# Mutating a nanobody against a UVR domain-containing protein

The target was a UVR domain-containing protein from Dermacoccaceae.

Target sequence: MELEETLAQLRAALNEAMHDRDQPAVMALRTAISALQNAAAVPADGRGGSIEESPSGAGATDVPRHELTPHEVQFIIETEVDLREAEAASCERLGQHERAERLRAEADALAPWTT

Starting nanobody, numbered sequentially: QVQLVESGGGLVQPGGSLRLSCAASGFDFDVYIMNWVRQPPGKGLEWVSGINGLRKFKTYADSVEGRFTIIRDNDKKMVYLQMTSLKTEDTAVYYCAKDLYYPFLFRELLEELVSEGQGTQVTVSS

Modelled complex:
């Protein structure tokens, strides 16, 4: 799935989660959108600091950007799920069951975009 | 304390196969994206492959897709790179690297990521 189509779907799901007051879904969807946007802002030469070299910020929009492939988009979403599942397992080992439950709910909110 | 020890490199002919290994210690291995990064002779670092922690979703650079397979064993804290159909262009020092983010996008961060290992030399030559 292309980047812009994925972002559109995530934004629609975010609006729905906000209407439903589903806070774990709101958190997960915002974070996934931000991760995709941050990855798409990386300059084509792979220099993550190029945006910081633009004093006004305007120059960042003129720099060629790395075009995320559908597979890279998928990897980012899979990793957002993976990080939450890993932290939930760590929380369970520490007896933090309520936090673990919340992290799993966050991971579940992203599940429609995972394989 | 964080240690990544690469091994398994060697001299092979084009079309040959090798399996690289990376032994990890000193960090919570299961939560990190693990990567292979390589440095061809006289060139900069090139990201090769990555795999996330629990879901083990794999990603590859275009130049190696279909030929290389990344594998992780969280119980043994090991990452592997199974290489097949090797080409002379695959000649490089190969590094194992950990990351919590998306290293395939940040070339300058590759230098920071590989500082934790010594690498293993792969030479593909007839």
């Amino acid at each position: 799935m292309e980047l812009e189509e994925t972002l559109a779907q995530l934004r629609a799901a975010l609006n729905e989660a906000m209407h439903d007051r589903d806070q774990p879904a709101v958190m997960a969807l915002r974070t996934a959108i931000s991760a995709l946007q941050n990855a798409a802002a990386v300059p084509a030469d792979g220099r993550g600091g190029s945006i910081e070299e633009s004093p006004s910020g305007a120059g960042a929009t003129d720099v060629p950007r790395h075009e995320l492939t559908p597979h890279e988009v998928q990897f980012i979403i899979e990793t957002e799920v993976d990080l939450r599942e890993a932290e939930a397992a760590s929380c369970e080992r520490l007896g933090q069951h309520e936090r673990a439950e919340r992290l799993r709910a966050e991971a579940d909110a992203l599940a429609p975009w995972t394989t | 304390q964080v240690q990544l020890v690469e091994s398994g490199g060697g001299l092979v002919q084009p079309g040959g196969s090798l399996r690289l290994s990376c032994a990890a210690s000193g960090f919570d291995f299961d939560v990190y994206i693990m990567n292979w990064v390589r440095q061809p002779p006289g060139k900069g670092l090139e990201w090769v492959s990555g795999i996330n922690g629990l879901r083990k979703f794999k990603t590859y650079a275009d130049s190696v897709e279909g030929r290389f397979t990344i594998i992780r064993d969280n119980d043994k804290k090991m990452v592997y790179l199974q290489m097949t159909s090797l080409k002379t262009e695959d000649t490089a020092v190969y590094y194992c690297a950990k990351d919590l983010y998306y290293p395939f996008l940040f070339r300058e961060l590759l230098e920071e990521l590989v500082s934790e290992g010594q690498g293993t030399q792969v030479t593909v030559s007839s």

All structures and effects on binding described here came from prediction, not from laboratory measurement.

## p.Asn52Asp/p.Leu100Gly

With p.Asn52Asp/p.Leu100Gly in place, the nanobody was predicted to bind far more loosely than the starting design, which remained the reference. Binder Asn52 had hydrogen-bonded to target Thr79 and rested against Asp82, while binder Leu100 only grazed target Leu83. The mutant had no reliable pose. Repulsion between the new aspartate and target Asp82 was a plausible cause, although glycine could also have loosened its loop.

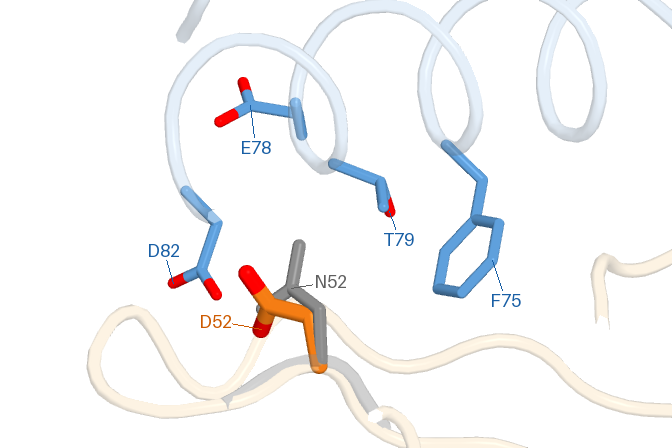
The p.Asn52Asp mutation overlaid on the reference pose, with the old side chain gray, the new one orange, and target Phe75, Glu78, Thr79 and Asp82 blue. In every panel, a dashed line is a polar contact in that particular model; the discussion ignores those that don't recur across predictions.

## p.Tyr102His/p.Phe104Arg

Relative to the reference, p.Tyr102His/p.Phe104Arg lowered predicted affinity. Both original rings had covered target Phe75 and Ile76, and the tyrosine had hydrogen-bonded to target Glu80 and the Ile76 backbone. The mutant could not be placed with confidence; more polar side chains probably suited this greasy patch less well.

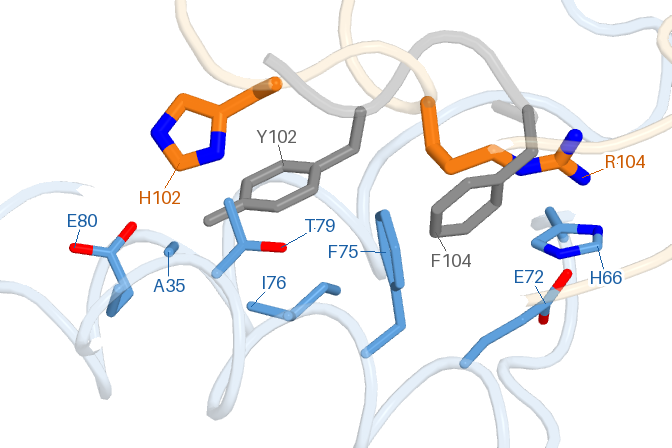
Overlay of p.Tyr102His/p.Phe104Arg on the reference pose, near target Glu72, Phe75, Ile76 and Glu80.

## p.Asp30Asn/p.Ile33Val/p.Lys58Thr/p.Leu109Glu

The modelled effect of p.Asp30Asn/p.Ile33Val/p.Lys58Thr/p.Leu109Glu was improved engagement, and this mutant became the reference. Binder Asn30 brushed target Asp82 and Ala86, where the aspartate had made no lasting contact. Binder Thr58 kept the backbone hydrogen bond to target His71, and binder position 109 stayed out of the interface.

Packing actually thinned: binder Val33 only skimmed target Phe75 and Thr79, against which isoleucine had sat, and binder Leu54 lost target Glu85. Removing a negative charge near target Asp82 may have helped, but the contacts did not clearly explain the gain.

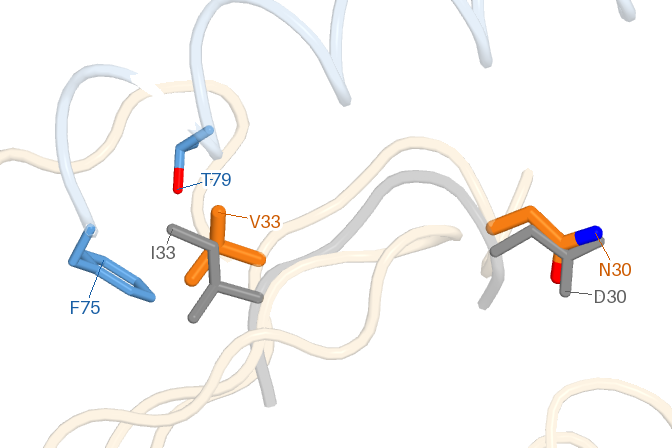
The p.Asp30Asn/p.Ile33Val mutations, with target Phe75 and Thr79.

## p.Asn52His/p.Thr58Phe

For p.Asn52His/p.Thr58Phe, predicted binding was sharply down. Binder Asn52 had nestled against target Thr79 and Asp82, and binder Thr58 had held target His71 through a backbone hydrogen bond. No dependable pose emerged, and either new ring might have crowded the target helix.

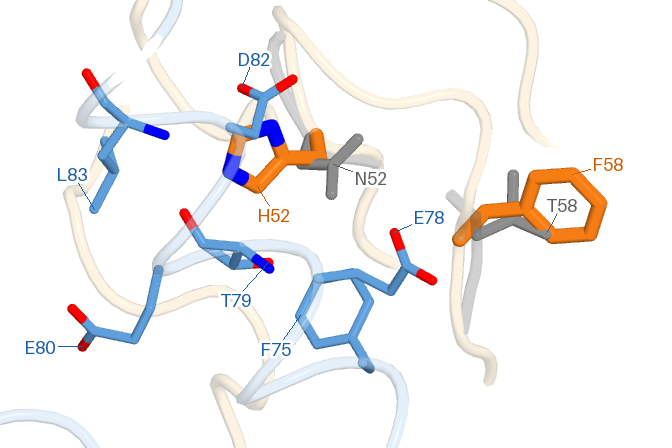
Overlay of p.Asn52His/p.Thr58Phe on the reference pose, near target Phe75, Thr79 and Asp82.

## p.Leu54Lys/p.Glu108Tyr

Once it carried p.Leu54Lys/p.Glu108Tyr, the nanobody was expected to bind much more weakly. Binder Leu54 had lain against target Ala86 with a backbone hydrogen bond to Asp82, whereas binder Glu108 scarcely reached target Pro43 and Gly46. The mutant's placement was uncertain. Despite the acidic surroundings, position 54 may have needed a nonpolar side chain, though the tyrosine could not be excluded as the cause.

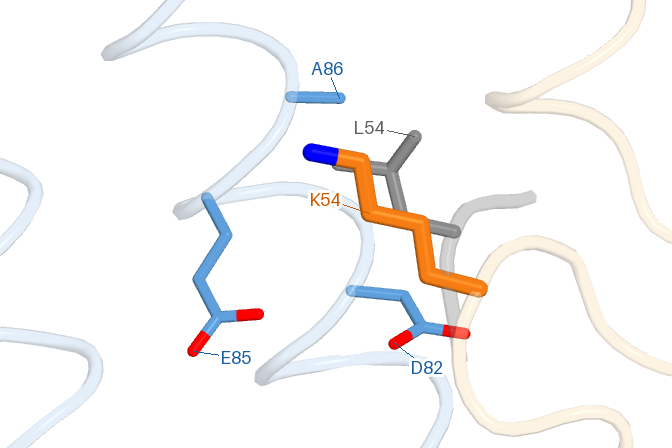
The p.Leu54Lys mutation, with target Asp82, Glu85 and Ala86.

## p.Leu54Ile/p.Phe106Thr

With the reference as the baseline, p.Leu54Ile/p.Phe106Thr raised computed affinity, and both mutations were carried forward. Binder Ile54 kept leucine's contacts and added packing against target Glu85. Binder Phe106 had touched target Asn38, Ala39 and Val42, but threonine found no steady partner.

The pose shifted, bringing binder Glu46 against target Gly48, and binder Tyr101 against target Ala35 and Glu80. The gain could have reflected a better fit of the β-branched isoleucine, freedom to resettle without the ring, or both.

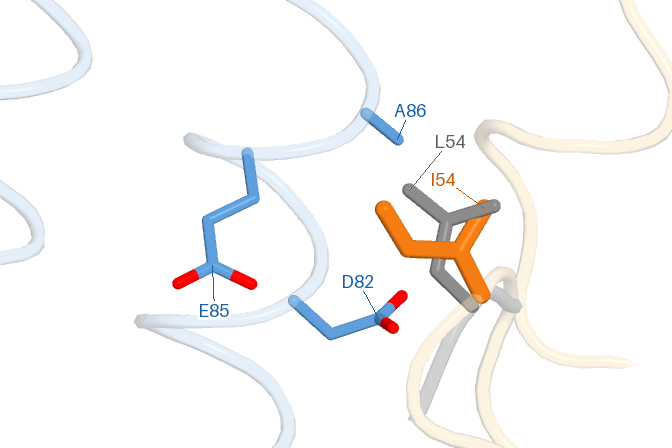
The p.Leu54Ile mutation, with target Asp82, Glu85 and Ala86.

## p.Phe57Ile/p.Tyr102Asp

Predicted engagement was greatly reduced by p.Phe57Ile/p.Tyr102Asp. Binder Phe57 had spanned target His71, Gln74, Phe75 and Glu78, and binder Tyr102 had leaned on target Ala39 and Ile76. No convincing pose remained. Isoleucine probably could not cover two helical turns as the flat ring had, and aspartate would have put charge beside nonpolar residues.

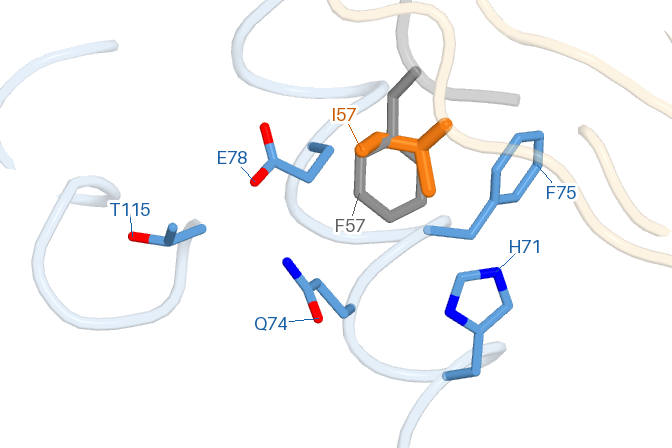
The p.Phe57Ile mutation, with target His71, Gln74, Phe75 and Glu78.

## p.Asn52Thr/p.Tyr101Gln

The prediction for p.Asn52Thr/p.Tyr101Gln was weaker binding. Binder Thr52 still packed against the helix, but hydrogen-bonded to target Asp82 instead of Thr79. Binder Tyr101 had contacted target Ala35, Ile76, Thr79 and Glu80, hydrogen-bonding to the last; glutamine merely brushed target Thr79, Glu80 and Leu83.

Elsewhere, binder Glu46 and Phe104 lost target Gly48 and Glu72, respectively. New contacts, including a hydrogen bond from binder Arg55 to the backbone of target Thr115, apparently did not compensate.

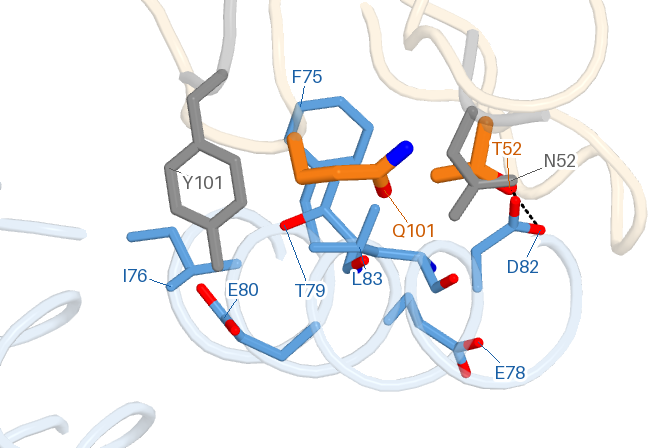
The p.Asn52Thr/p.Tyr101Gln mutations, with target Ile76, Thr79, Glu80 and Asp82.

## p.Gly53Glu/p.Arg55Lys/p.Phe57Leu/p.Phe104Tyr

With p.Gly53Glu/p.Arg55Lys/p.Phe57Leu/p.Phe104Tyr introduced, the nanobody was predicted to bind far more loosely. Binder Gly53 and Arg55 had made backbone hydrogen bonds to target Asp82, and the arginine had formed salt bridges with target Glu78 and Glu85. Binder Phe57 had covered the helix, and binder Phe104 had met target Arg47, His66, Leu68, Glu72 and Ile76. A glutamate beside target Asp82 was an obvious suspect, but with four mutations and no trustworthy pose, none could be singled out.

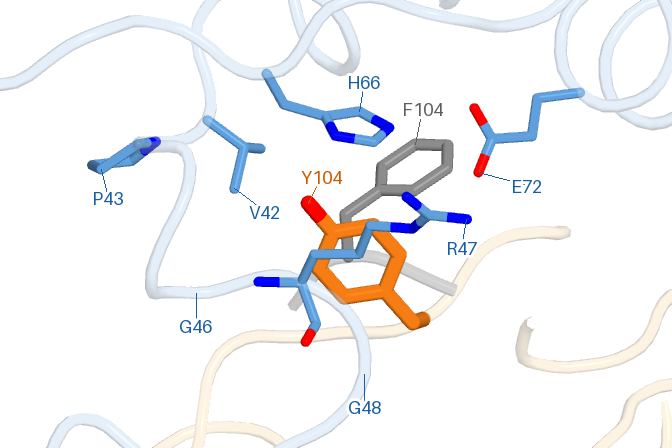
Overlay of p.Phe104Tyr on the reference pose, near target Val42, Arg47, His66 and Glu72.

## p.Asn52His/p.Phe57Arg

Against the reference, p.Asn52His/p.Phe57Arg lowered modelled affinity steeply. Binder Asn52 had hydrogen-bonded to target Thr79, next to the patch around target Phe75 that binder Phe57 covered. The mutant had no well-defined pose. Histidine may have been too bulky, and arginine a poor substitute for aromatic packing even with target Glu78 nearby.

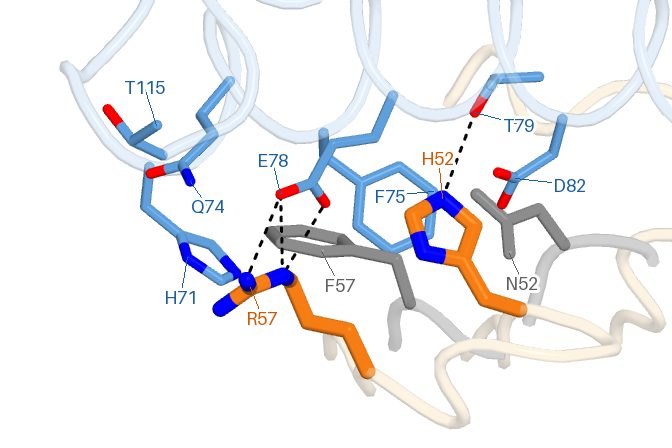
The p.Asn52His/p.Phe57Arg mutations, with target His71, Phe75, Glu78, Thr79 and Asp82.

## p.Val31Leu/p.Asn52Arg/p.Tyr102Ile/p.Phe104His

The computed effect of p.Val31Leu/p.Asn52Arg/p.Tyr102Ile/p.Phe104His was a large drop in engagement. Binder Val31 had sat against target Ala86 and Glu87, and both aromatics had touched target Ile76. Arginine seemed too long for the asparagine's niche at target Thr79 and Asp82, but the mutant could not be placed reliably, and any of the four might have contributed.

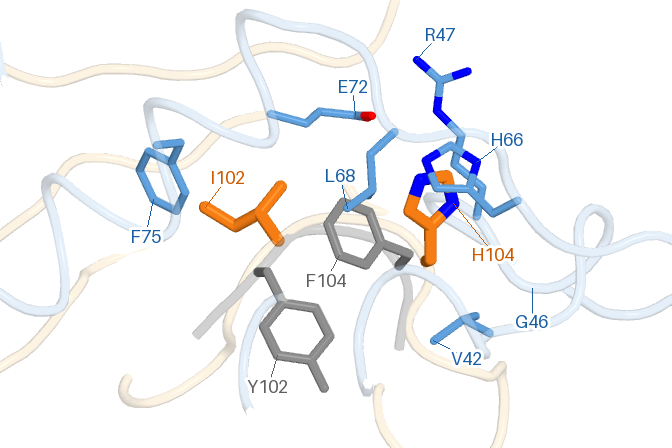
Overlay of p.Tyr102Ile/p.Phe104His on the reference pose, near target Arg47, His66, Leu68, Glu72 and Phe75.

## p.Arg55Thr/p.Leu110Ala

For p.Arg55Thr/p.Leu110Ala, expected binding fell a long way. Binder Arg55 had bridged target Glu78 and Glu85 while lying across Val81 and Asp82; binder Leu110 had made no persistent contact. Although the mutant's pose was unresolved, lost salt bridges were the likelier explanation, since threonine is short and uncharged.

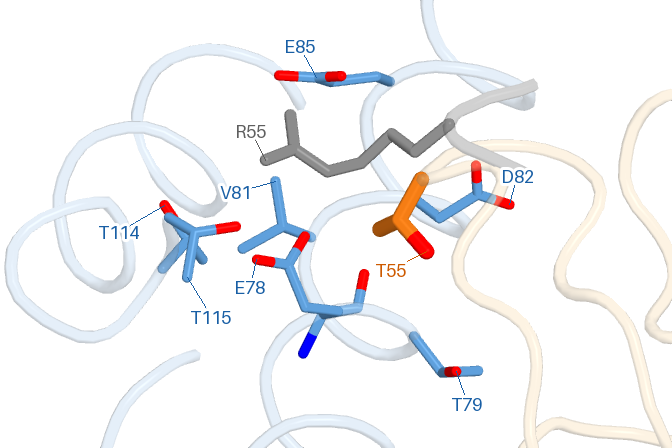
Overlay of p.Arg55Thr on the reference pose, near target Glu78, Val81, Asp82 and Glu85.

## p.Arg55Trp/p.Arg107Ile

Once p.Arg55Trp/p.Arg107Ile was made, the nanobody was predicted to hold the target much more loosely. Binder Arg107 had rested on target Ile51, and binder Arg55 had paired with target Glu78 and Glu85. Again no credible pose emerged. Bulk apparently could not replace charge at position 55, though losing the second arginine may also have mattered.

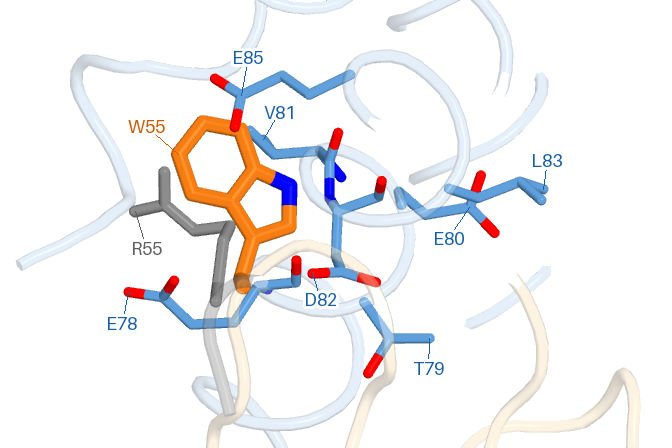
The p.Arg55Trp mutation, with target Glu78, Val81, Asp82 and Glu85.

## p.Ile54Leu/p.Leu105Tyr

Compared with the reference, p.Ile54Leu/p.Leu105Tyr lowered predicted affinity. Binder Leu54 kept target Asp82 and Ala86 but lost Glu85. Binder Tyr105 only grazed target Val42, Gly46 and Arg47, much as leucine had grazed Gly46. Binder Tyr101 stopped packing against target Ala35 and Glu80, although binder Tyr102 picked up the alanine. This supported isoleucine at position 54 without isolating its effect.

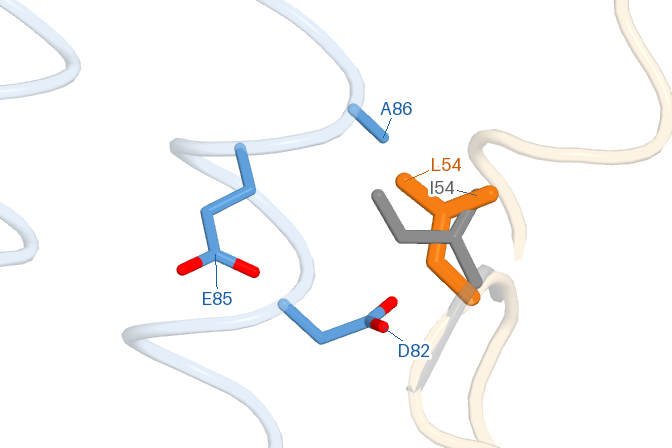
The p.Ile54Leu mutation, with target Asp82, Glu85 and Ala86.

## p.Tyr101Pro/p.Leu105Pro

Modelled engagement improved with p.Tyr101Pro/p.Leu105Pro, which became the reference. Binder Pro101 gave up all the tyrosine's contacts, and binder Pro105 only brushed target Gly46, as leucine had. Binder Tyr102 gained target Phe75 and binder Pro103 gained target Ala39, while binder Glu46 and Phe104 lost target Gly48 and Glu72. The contacts alone did not explain the gain; the prolines may have stiffened the loop in a useful shape.

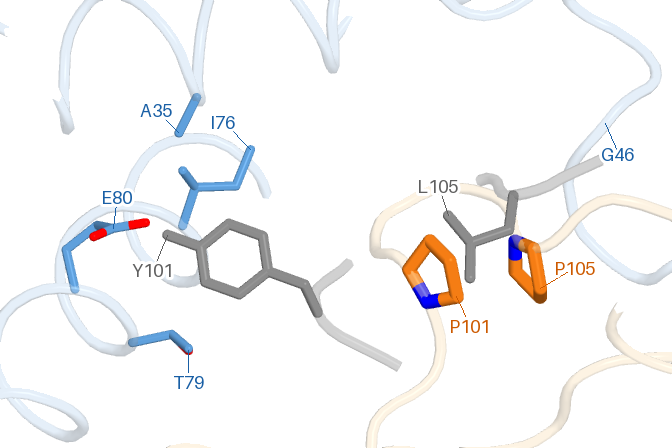
The p.Tyr101Pro/p.Leu105Pro mutations, with target Ala35, Gly46, Ile76, Thr79 and Glu80.

## The final design and what the predictions favored

The best design carried p.Asp30Asn/p.Ile33Val/p.Leu54Ile/p.Lys58Thr/p.Tyr101Pro/p.Leu105Pro/p.Phe106Thr/p.Leu109Glu. It was predicted to bind far better than the start, through a confidently modelled interface.

Final sequence: QVQLVESGGGLVQPGGSLRLSCAASGFDFNVYVMNWVRQPPGKGLEWVSGINGIRKFTTYADSVEGRFTIIRDNDKKMVYLQMTSLKTEDTAVYYCAKDLPYPFPTREELEELVSEGQGTQVTVSS

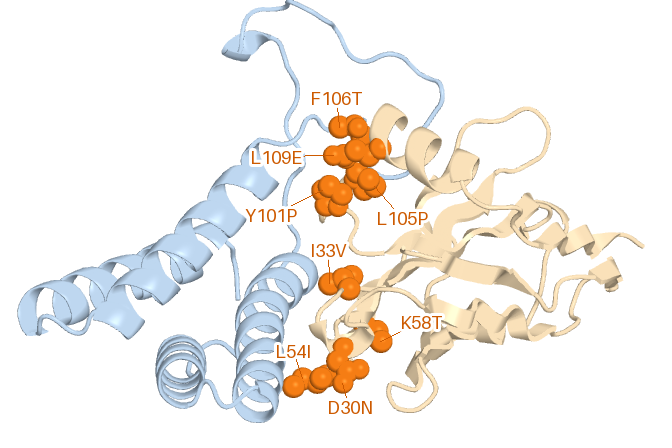
The final complex, with the target pale blue, the binder pale orange and the side chains that differ from the start as orange spheres.

The predictions favored a close fit of binder residues 52 to 59 along the helix from target His71 to Ala86. On the binder, that meant a small hydrogen-bonding Asn52 for target Thr79, a nonpolar Ile54 for target Glu85 and Ala86, a long, cationic Arg55 between target Glu78 and Glu85, and an aromatic Phe57 beside target Phe75. Backbone hydrogen bonds tied binder positions 53 to 55 to target Asp82, and position 58 to target His71.

In the binder's long loop, the predictions favored aromatic Tyr102 against target Phe75 and Ile76, and aromatic Phe104 against target Val42, Gly46, Arg47 and His66. Binder positions 101 and 105 accepted proline, and 106 did not need a ring.

The changes to avoid, all inferred from combined mutations, were acid or bulk at binder positions 52 and 53, charge at 54, loss of Arg55, and replacement of the rings at 57, 102 and 104.